Nanobody design against the carbon storage regulator of Pirellula sp. SH-Sr6A

Target, the carbon storage regulator: MQDFQSPQHGGGVMLSLRRRVGQSIILVADEIRINLRLICRNGDEVLLQVSAVDDSAAGDGEIAAVVKRVRKESFLLKIGKIDVTIWVVNFNDQGVLLSFDAPPEVVIYRREITRSVAAGGSNGSSS

Starting nanobody, numbered sequentially along the chain: QVQLVESGGGLVQAGGSLRLSCAASRSISSLDSMGWYRQAPGKQRELVADITSDGSTKYADSVKGRFTIARDNAKNTAYLQMNSLKPEDTAVYYCNANTDGDDGIFLWGQGTQVTVSS

Backbone model:
């Protein structure tokens, strides 16, 4: 039995991913794809870039926002009609821990993982 | 599965006190901090108090001098003593814990309602 990410009023363990500067997380909901990139880290502050994903380009698409946050802060990302709250949790020598409070229909994964591995269901071939 | 269980919320008159408890269902490896956040209707969840494994504390400015956070590492439990309560302290209070590892965990309790009547 797999545990699902709980909404903020439901409690539990949130999906958490650690990223180094320059690395990205992809969020997908309602066929909208958002790229969240950790741009820099300065003391307790981080800069996160929110951009579109453009399949015709290898990098980031159109930049929608750059967000500055410190440890233990959060921000709201709207993807169509869906709200995702993103927490900047802690830092270590392996990067910044980001945590996601999102409905289960939001797919969240590290950008370097191929779509076939990151997609839910039967797309992952393990044989 | 680790869960955080809050207790101690309720209804209290202004000037009164409450003590919140938050117990982890089992010990948490690499625990970095435990803390309390609160969320009033229509507001974002905000930090109230945080305590790290080495005992360092942080408080929101609005609660300094009135609230005290403590933890009992042997019991995997955090406590929030809330004194001199005001109506603006009314919110759902959430316990939180996080770990310091490459596969770090960010864990929330279910929340407990605190209501301060004037």
């Amino acid at each position: 039995m797999q545990d699902f990410q709980s909404p903020q009023h439901g409690g539990g363990v949130m999906l958490s991913l650690r990223r180094r500067v320059g690395q990205s997380i992809i969020l997908v909901a309602d066929e909208i794809r958002i790229n969240l990139r950790l741009i820099c880290r300065n003391g307790d502050e981080v800069l996160l870039q929110v951009s579109a994903v453009d399949d015709s380009a290898a990098g980031d698409g159109e930049i929608a926002a750059v967000v500055k946050r410190v440890r233990k802060e959060s921000f709201l990302l709207k993807i169509g009609k869906i709200d995702v709250t993103i927490w900047v949790v802690n830092f270590n020598d392996q990067g910044v821990l980001l945590s996601f409070d999102a409905p289960p229909e939001v797919v969240i994964y590290r950008r370097e993982i191929t779509r076939s591995v990151a997609a839910g269901g039967s797309n992952g071939s393990s044989s | 599965q680790v869960q955080l269980v809050e207790s101690g919320g309720g209804l209290v008159q202004a000037g009164g006190s409450l003590r919140l408890s938050c117990a982890a269902s089992r010990s948490i490896s690499s625990l970095d901090s435990m803390g309390w956040y609160r969320q009033a209707p229509g507001k974002q969840r905000e930090l109230v108090a945080d305590i790290t494994s080495d005992g360092s504390t942080k408080y929101a400015d609005s609660v300094k001098g009135r609230f005290t956070i403590a933890r009992d590492n042997a019991k995997n439990t955090a406590y929030l003593q809330m004194n001199s309560l005001k109506p603006e302290d009314t919110a759902v209070y959430y316990c939180n814990a996080n770990t310091d590892g490459d596969d770090g965990i960010f864990l929330w309790g279910q929340g407990t309602q605190v209501t301060v009547s004037s």

All structures and binding outcomes here came from structure prediction, and none was measured.

Step 1 changed phenylalanine 106 to glutamine in the binder's CDR3, and predicted affinity was about flat against the starting design, the first baseline. Gln106 kept the backbone hydrogen bond with target Met14 and the packing against target Met14, Val89 and Ser99. It gave up the ring's contact with target Trp87 but added hydrogen bonds to target Ser16 and Ser99. Polar contacts may have offset the lost packing, although contacts also changed elsewhere. The edit was not kept.

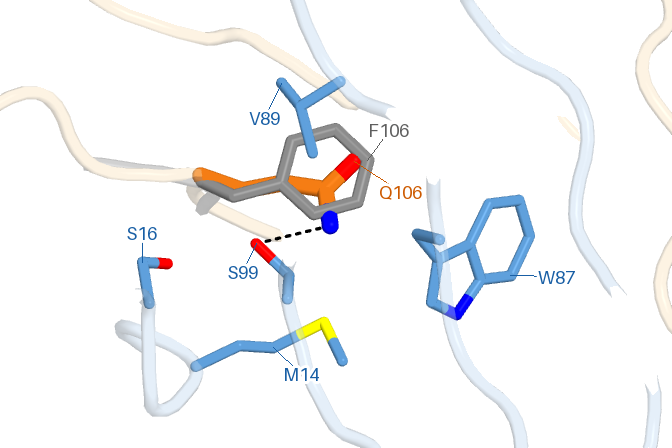
Phenylalanine 106 to glutamine, with the old side chain in gray, the new one in orange, and target Met14, Ser16, Trp87, Val89 and Ser99 in blue. Throughout, dashed lines are the polar contacts of just the one model drawn; the text follows the consensus of the predictions, so the two can differ.

Step 2 tested glycine 104 to valine in CDR3, which was predicted to come out far behind the baseline. Gly104 had only grazed target Ser16, Arg18 and Leu97, yet the variant could not be placed reliably on the target. A branched side chain may not have fitted, or the loop may have needed glycine's backbone freedom.

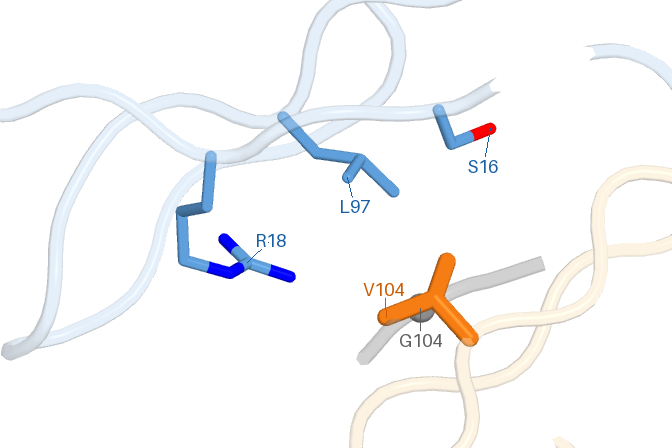
Glycine 104 to valine, beside target Ser16, Arg18 and Leu97.

Step 3, glycine 104 to arginine, yielded a binder expected to grip the target far less firmly than the baseline. Again no convincing bound arrangement emerged. A long, charged side chain fared like a short, hydrophobic one, suggesting that the position favored having none. Repulsion from target Arg18 could have added to the cost.

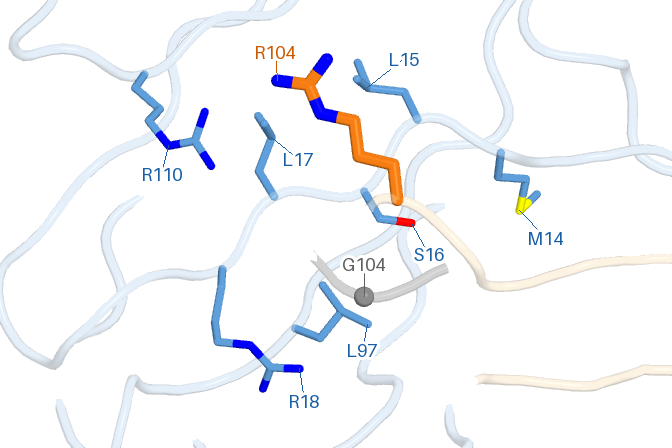
Glycine 104 to arginine, laid onto the earlier design's pose, with target residues including Ser16, Arg18 and Leu97.

In step 4, aspartate 50 to glutamate was applied to CDR2, and predicted binding went up. Asp50 had scarcely reached target Lys72, whereas Glu50 formed salt bridges with both target Arg71 and Lys72. The charge was unchanged, so the extra methylene probably brought the carboxylate within range of this basic pair. Binder Gln110 lost its contact with target Gly10, but the variant became the baseline.

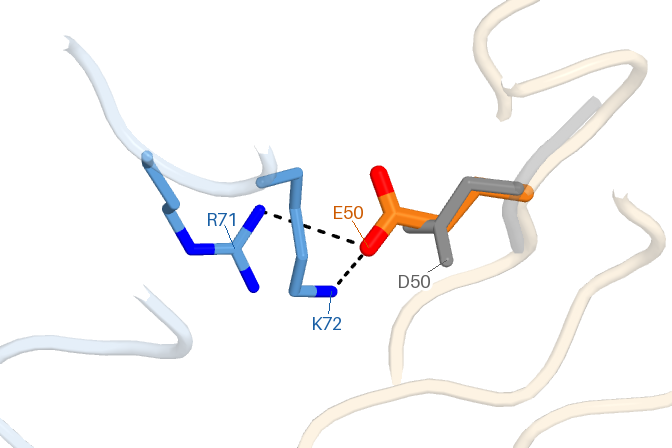
Aspartate 50 to glutamate, with target Arg71 and Lys72.

In step 5, the binder bearing glycine 104 to valine, now alongside Glu50, underperformed the baseline by a wide margin in the prediction. Glycine's faint contacts with target Ser16, Arg18 and Leu97 again gave way to an uncertain placement. The edit in CDR2 had evidently not made this part of CDR3 more tolerant.

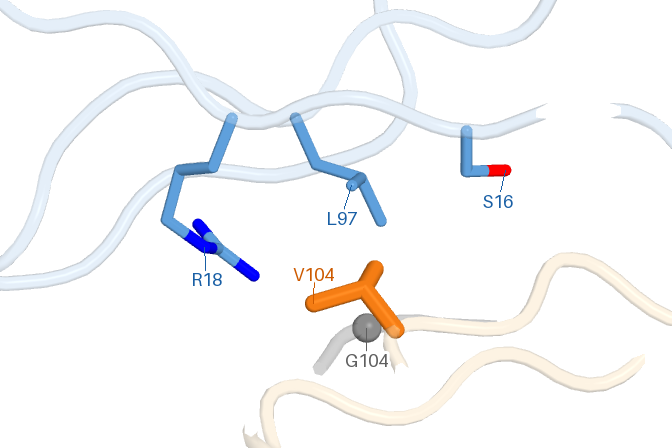
Glycine 104 to valine, with target Ser16, Arg18 and Leu97.

Step 6 changed asparagine 98 to aspartate in CDR3, and the predicted affinity call was up. Asn98 had rested against target Val89 and hydrogen-bonded to target Asn90. Asp98 kept both contacts and added packing and a salt bridge with target Lys72, so the likely benefit was a complementary charge in nearly the same shape. Elsewhere, binder Arg45 met target Pro7, and binder Asp102 gained a hydrogen bond to target Asn92 while nearing the like charge of target Asp93. The edit was carried forward.

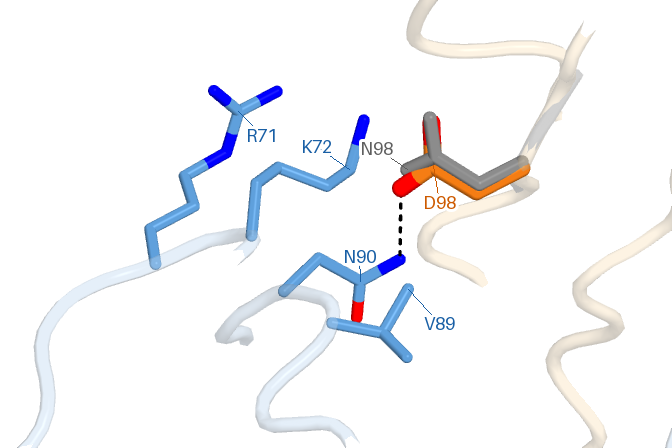
Asparagine 98 to aspartate, with target Arg71, Lys72, Val89 and Asn90.

When step 7 tested isoleucine 105 to phenylalanine in CDR3, the prediction put it behind the baseline. Both side chains lay against target Val13, so the larger ring found no additional partner. Binder Leu107 gained contact with target Gly12 while binder Arg45 left target Pro7, but this small exchange did not clearly explain the decline.

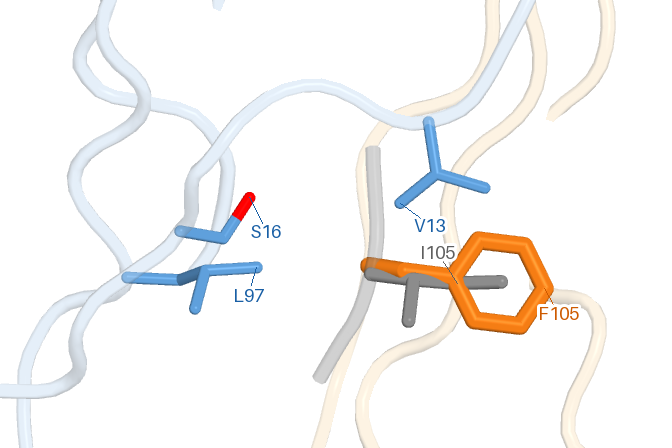
Isoleucine 105 to phenylalanine, near target Val13, Ser16 and Leu97.

Step 8, aspartate 98 to glycine, gave a binder with a far weaker predicted grip than the baseline. The edit removed the side chain that had engaged target Lys72, Val89 and Asn90, and no dependable complex was obtained. Loss of that anchor, perhaps together with a floppier CDR3, was a plausible cause.

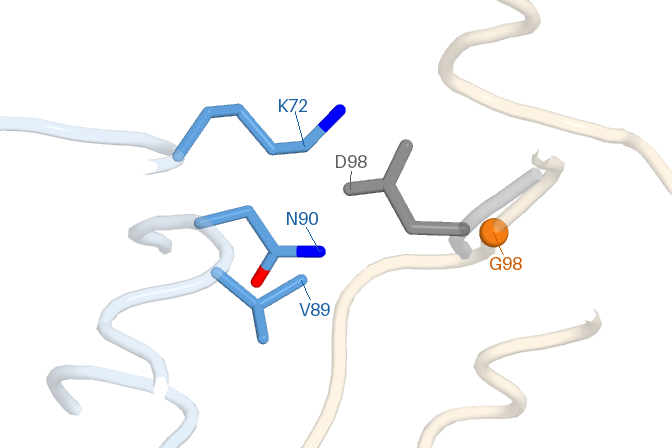
Aspartate 98 to glycine, laid onto the earlier design's pose, with target Lys72, Val89 and Asn90.

With phenylalanine 106 to proline applied in step 9, computed binding went down sharply. Phe106 had paired its backbone with target Met14 and nestled among target Met14, Lys72, Trp87, Val89 and Ser99. The variant had no well-defined position on the target. Proline lacks an amide hydrogen and restricts the backbone, so it may have broken the pairing as well as the packing.

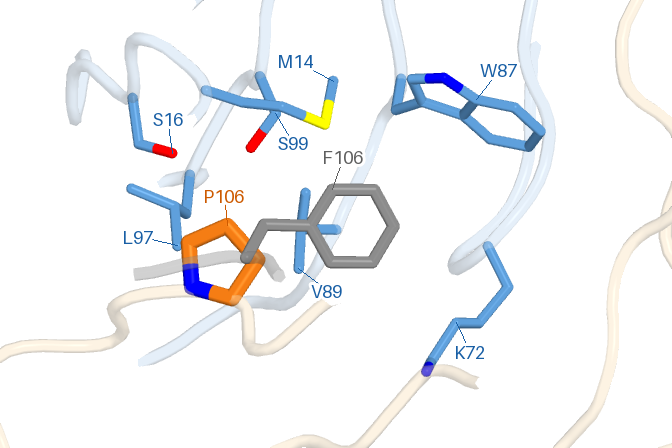
Phenylalanine 106 to proline, among target residues including Met14, Trp87, Val89 and Ser99.

The step 10 binder bore two CDR3 edits, aspartate 98 to glutamate and threonine 99 to alanine, and was predicted to underperform the baseline badly. Binder Asp98 had held a salt bridge with target Lys72, and binder Thr99 a backbone hydrogen bond to target Asn90. The new complex was too uncertain to interpret. Glutamate may have been too long, or threonine may have supported the loop, but the effects could not be separated.

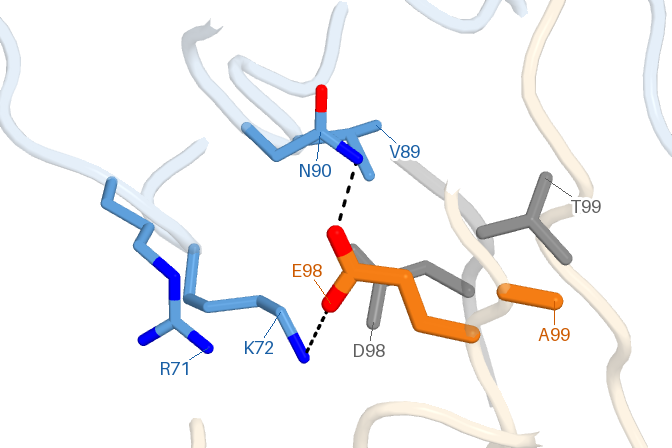
Aspartate 98 to glutamate and threonine 99 to alanine, with target Arg71, Lys72, Val89 and Asn90.

Step 11 changed glycine 101 to glutamate in CDR3, and predicted affinity registered as roughly flat. The hydrogen bond to target Arg18 came from the binder's backbone and survived, while the new carboxylate found no partner. Binder Asp98 lost its hydrogen bond to target Asn90, and binder Arg45 its contact with target Pro7, at little apparent cost. The baseline stayed as it was.

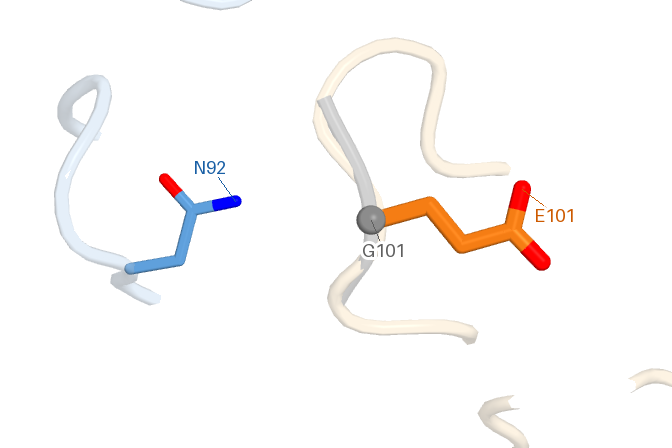
Glycine 101 to glutamate, with target Asn92.

Step 12 tested phenylalanine 106 to leucine, which came out far behind the baseline in predicted binding. Leu106 retained the backbone bond with target Met14 and all the packing partners except target Lys72, and binder Arg45 gained contact with target Trp87. The contacts did not explain so large a drop. Possibly leucine offered neither phenylalanine's flat ring nor glutamine's compensating hydrogen bonds.

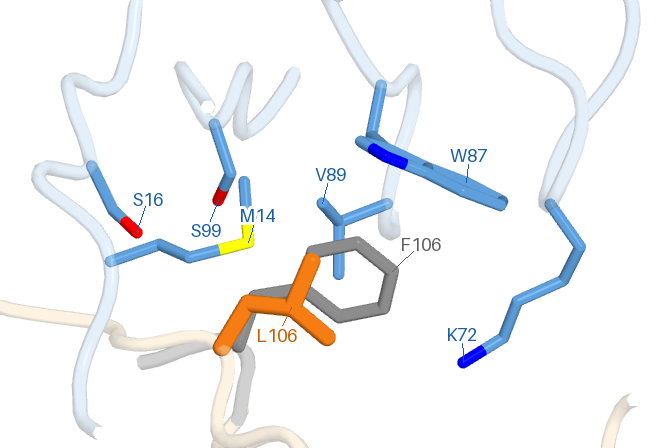
Phenylalanine 106 to leucine, with target Met14, Ser16, Lys72, Trp87, Val89 and Ser99.

Step 13 combined serine 33 to phenylalanine in CDR1 with phenylalanine 106 to methionine, yielding a binder modelled to hold on far less firmly than the baseline. The edits removed the hydroxyl of Ser33, which had hydrogen-bonded to target Lys72, and the ring of Phe106, which had touched the same lysine. No trustworthy pose remained, and either edit or both could have been responsible.

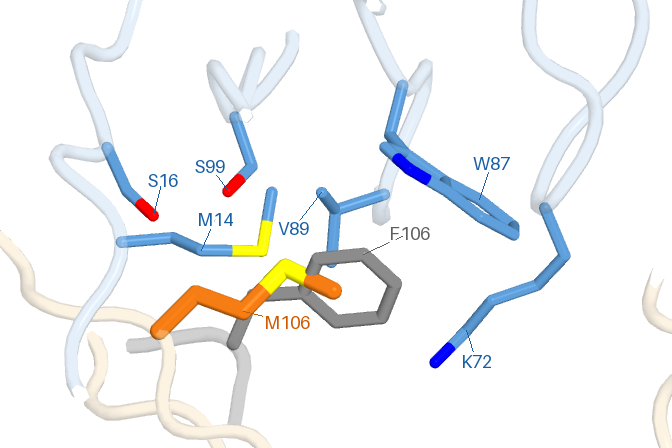
Phenylalanine 106 to methionine, with target Met14, Ser16, Lys72, Trp87, Val89 and Ser99.

When leucine 107 to proline was applied to CDR3 in step 14, predicted binding fell. Leu107 had leaned on target Val13, whereas Pro107 met target Gly12 and the binder shifted. New contacts included a salt bridge from binder Asp102 to target Arg18, but binder Ser33 and Glu50 both lost their bonds to target Lys72. The looser hold on that lysine may have outweighed the gains.

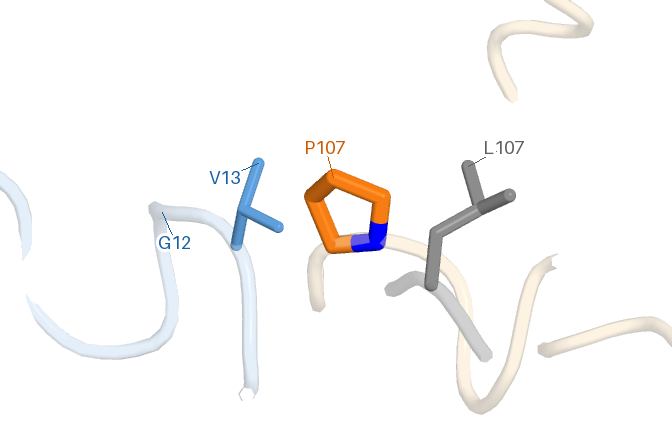
Leucine 107 to proline, beside target Gly12 and Val13.

In step 15, the binder bearing glycine 101 to threonine was predicted to perform much like the baseline. The backbone hydrogen bond to target Arg18 persisted, and only the contact between binder Arg45 and target Pro7 was lost. As with glutamate, the side chain seemed to matter little at a position that bound through its main chain. Gly101 was retained.

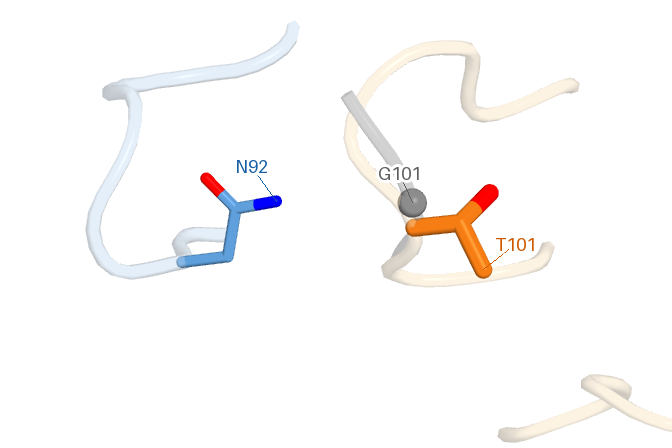
Glycine 101 to threonine, with target Asn92.

Step 16 paired asparagine 96 to aspartate with phenylalanine 106 to glutamine, both in CDR3, and predicted affinity was up. Asn96 had brushed target Lys72, and Asp96 made no consistent contact. Gln106 kept the backbone bond with target Met14 and packing against target Val89 and Ser99, trading the ring's other contacts for hydrogen bonds to target Ser16 and Ser99. Binder Arg45 settled against target Trp87, while binder Asp102 lost both its bond to target Asn92 and its closeness to target Asp93. Glutamine alone had been neutral in step 1, hinting at longer-range attraction between Asp96 and the target's basic pair, but that baseline was different, so neither edit could take sole credit. Both were carried forward.

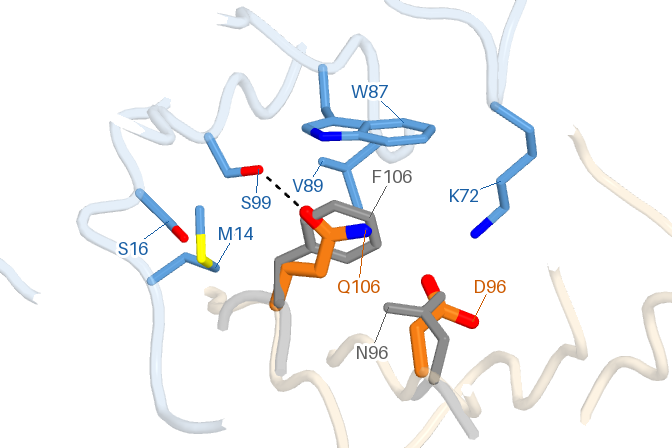
Phenylalanine 106 to glutamine and asparagine 96 to aspartate, with target Met14, Ser16, Lys72, Trp87, Val89 and Ser99.

Step 17 tested aspartate 32 to lysine in CDR1, which was predicted to come out ahead of the baseline. Asp32 had lacked a stable partner. Lys32 lay along target Asn90 and hydrogen-bonded to the backbone of target Phe91, and binder Asp102 gained a backbone hydrogen bond to target Gln94. Lysine's reach and its ability to donate a hydrogen bond probably suited this strand. The variant became the baseline.

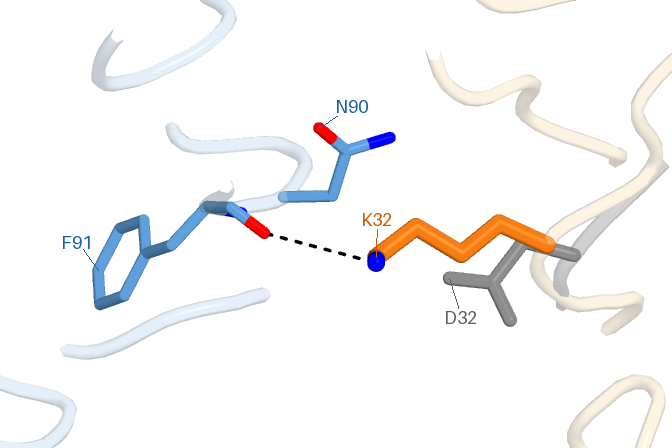
Aspartate 32 to lysine, with target Asn90 and Phe91.

Step 18, lysine 58 to arginine in CDR2, yielded a binder expected to grip about as firmly as the baseline. Either residue put a positive charge near target Arg71, so any repulsion presumably remained. The edit was not kept.

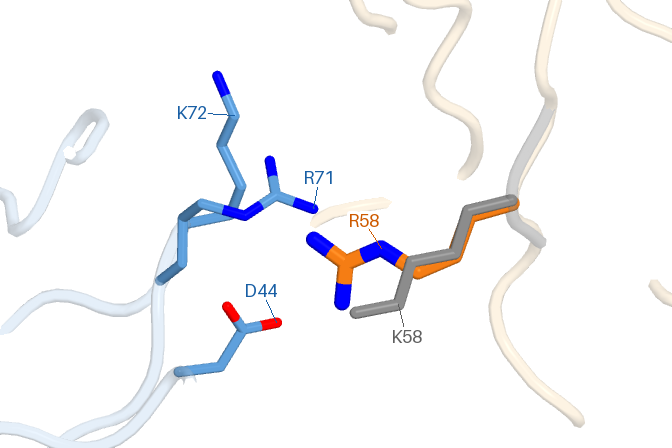
Lysine 58 to arginine, with target Asp44, Arg71 and Lys72.

The best design overall was the one from step 17: QVQLVESGGGLVQAGGSLRLSCAASRSISSLKSMGWYRQAPGKQRELVAEITSDGSTKYADSVKGRFTIARDNAKNTAYLQMNSLKPEDTAVYYCDADTDGDDGIQLWGQGTQVTVSS

It differed from the start by carrying Lys32, Glu50, Asp96, Asp98 and Gln106. Its predicted binding was far better than the starting nanobody's, and its interface was modelled with confidence.

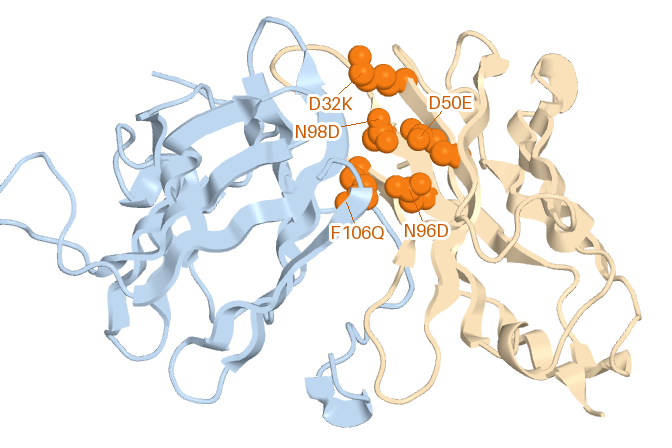
The whole final complex, with the target in pale blue, the binder in pale orange and the side chains that differ from the start as orange spheres.

Overall, the predictions favored a binder that met target Arg71 and Lys72 with acidic side chains of suitable length: glutamate at 50 and aspartate at 98, accompanied by a hydrogen bond from binder Ser33. They also favored a long hydrogen-bond donor, lysine, at binder position 32 to reach target Asn90 and Phe91. Binder residues 106 and 108 paired their backbones with target Met14 and Gly12, binder Ile105 and Leu107 covered target Val13, and framework Tyr37, Arg45 and Trp108 gathered around target Trp87. Position 106 accepted phenylalanine or glutamine, with glutamine plus Asp96 preferred.

The predictions disfavored valine or arginine in place of binder Gly104, glycine at 98, phenylalanine at 105, leucine at 106, and proline at 106 or 107. They also disfavored Glu98 with Ala99 and Phe33 with Met106, which were tried only as pairs. Glutamate or threonine at 101 and arginine at 58 were tolerated without gain. The favored binder kept Gly104 and the backbone pairing intact while adding well-placed charged and polar side chains around them.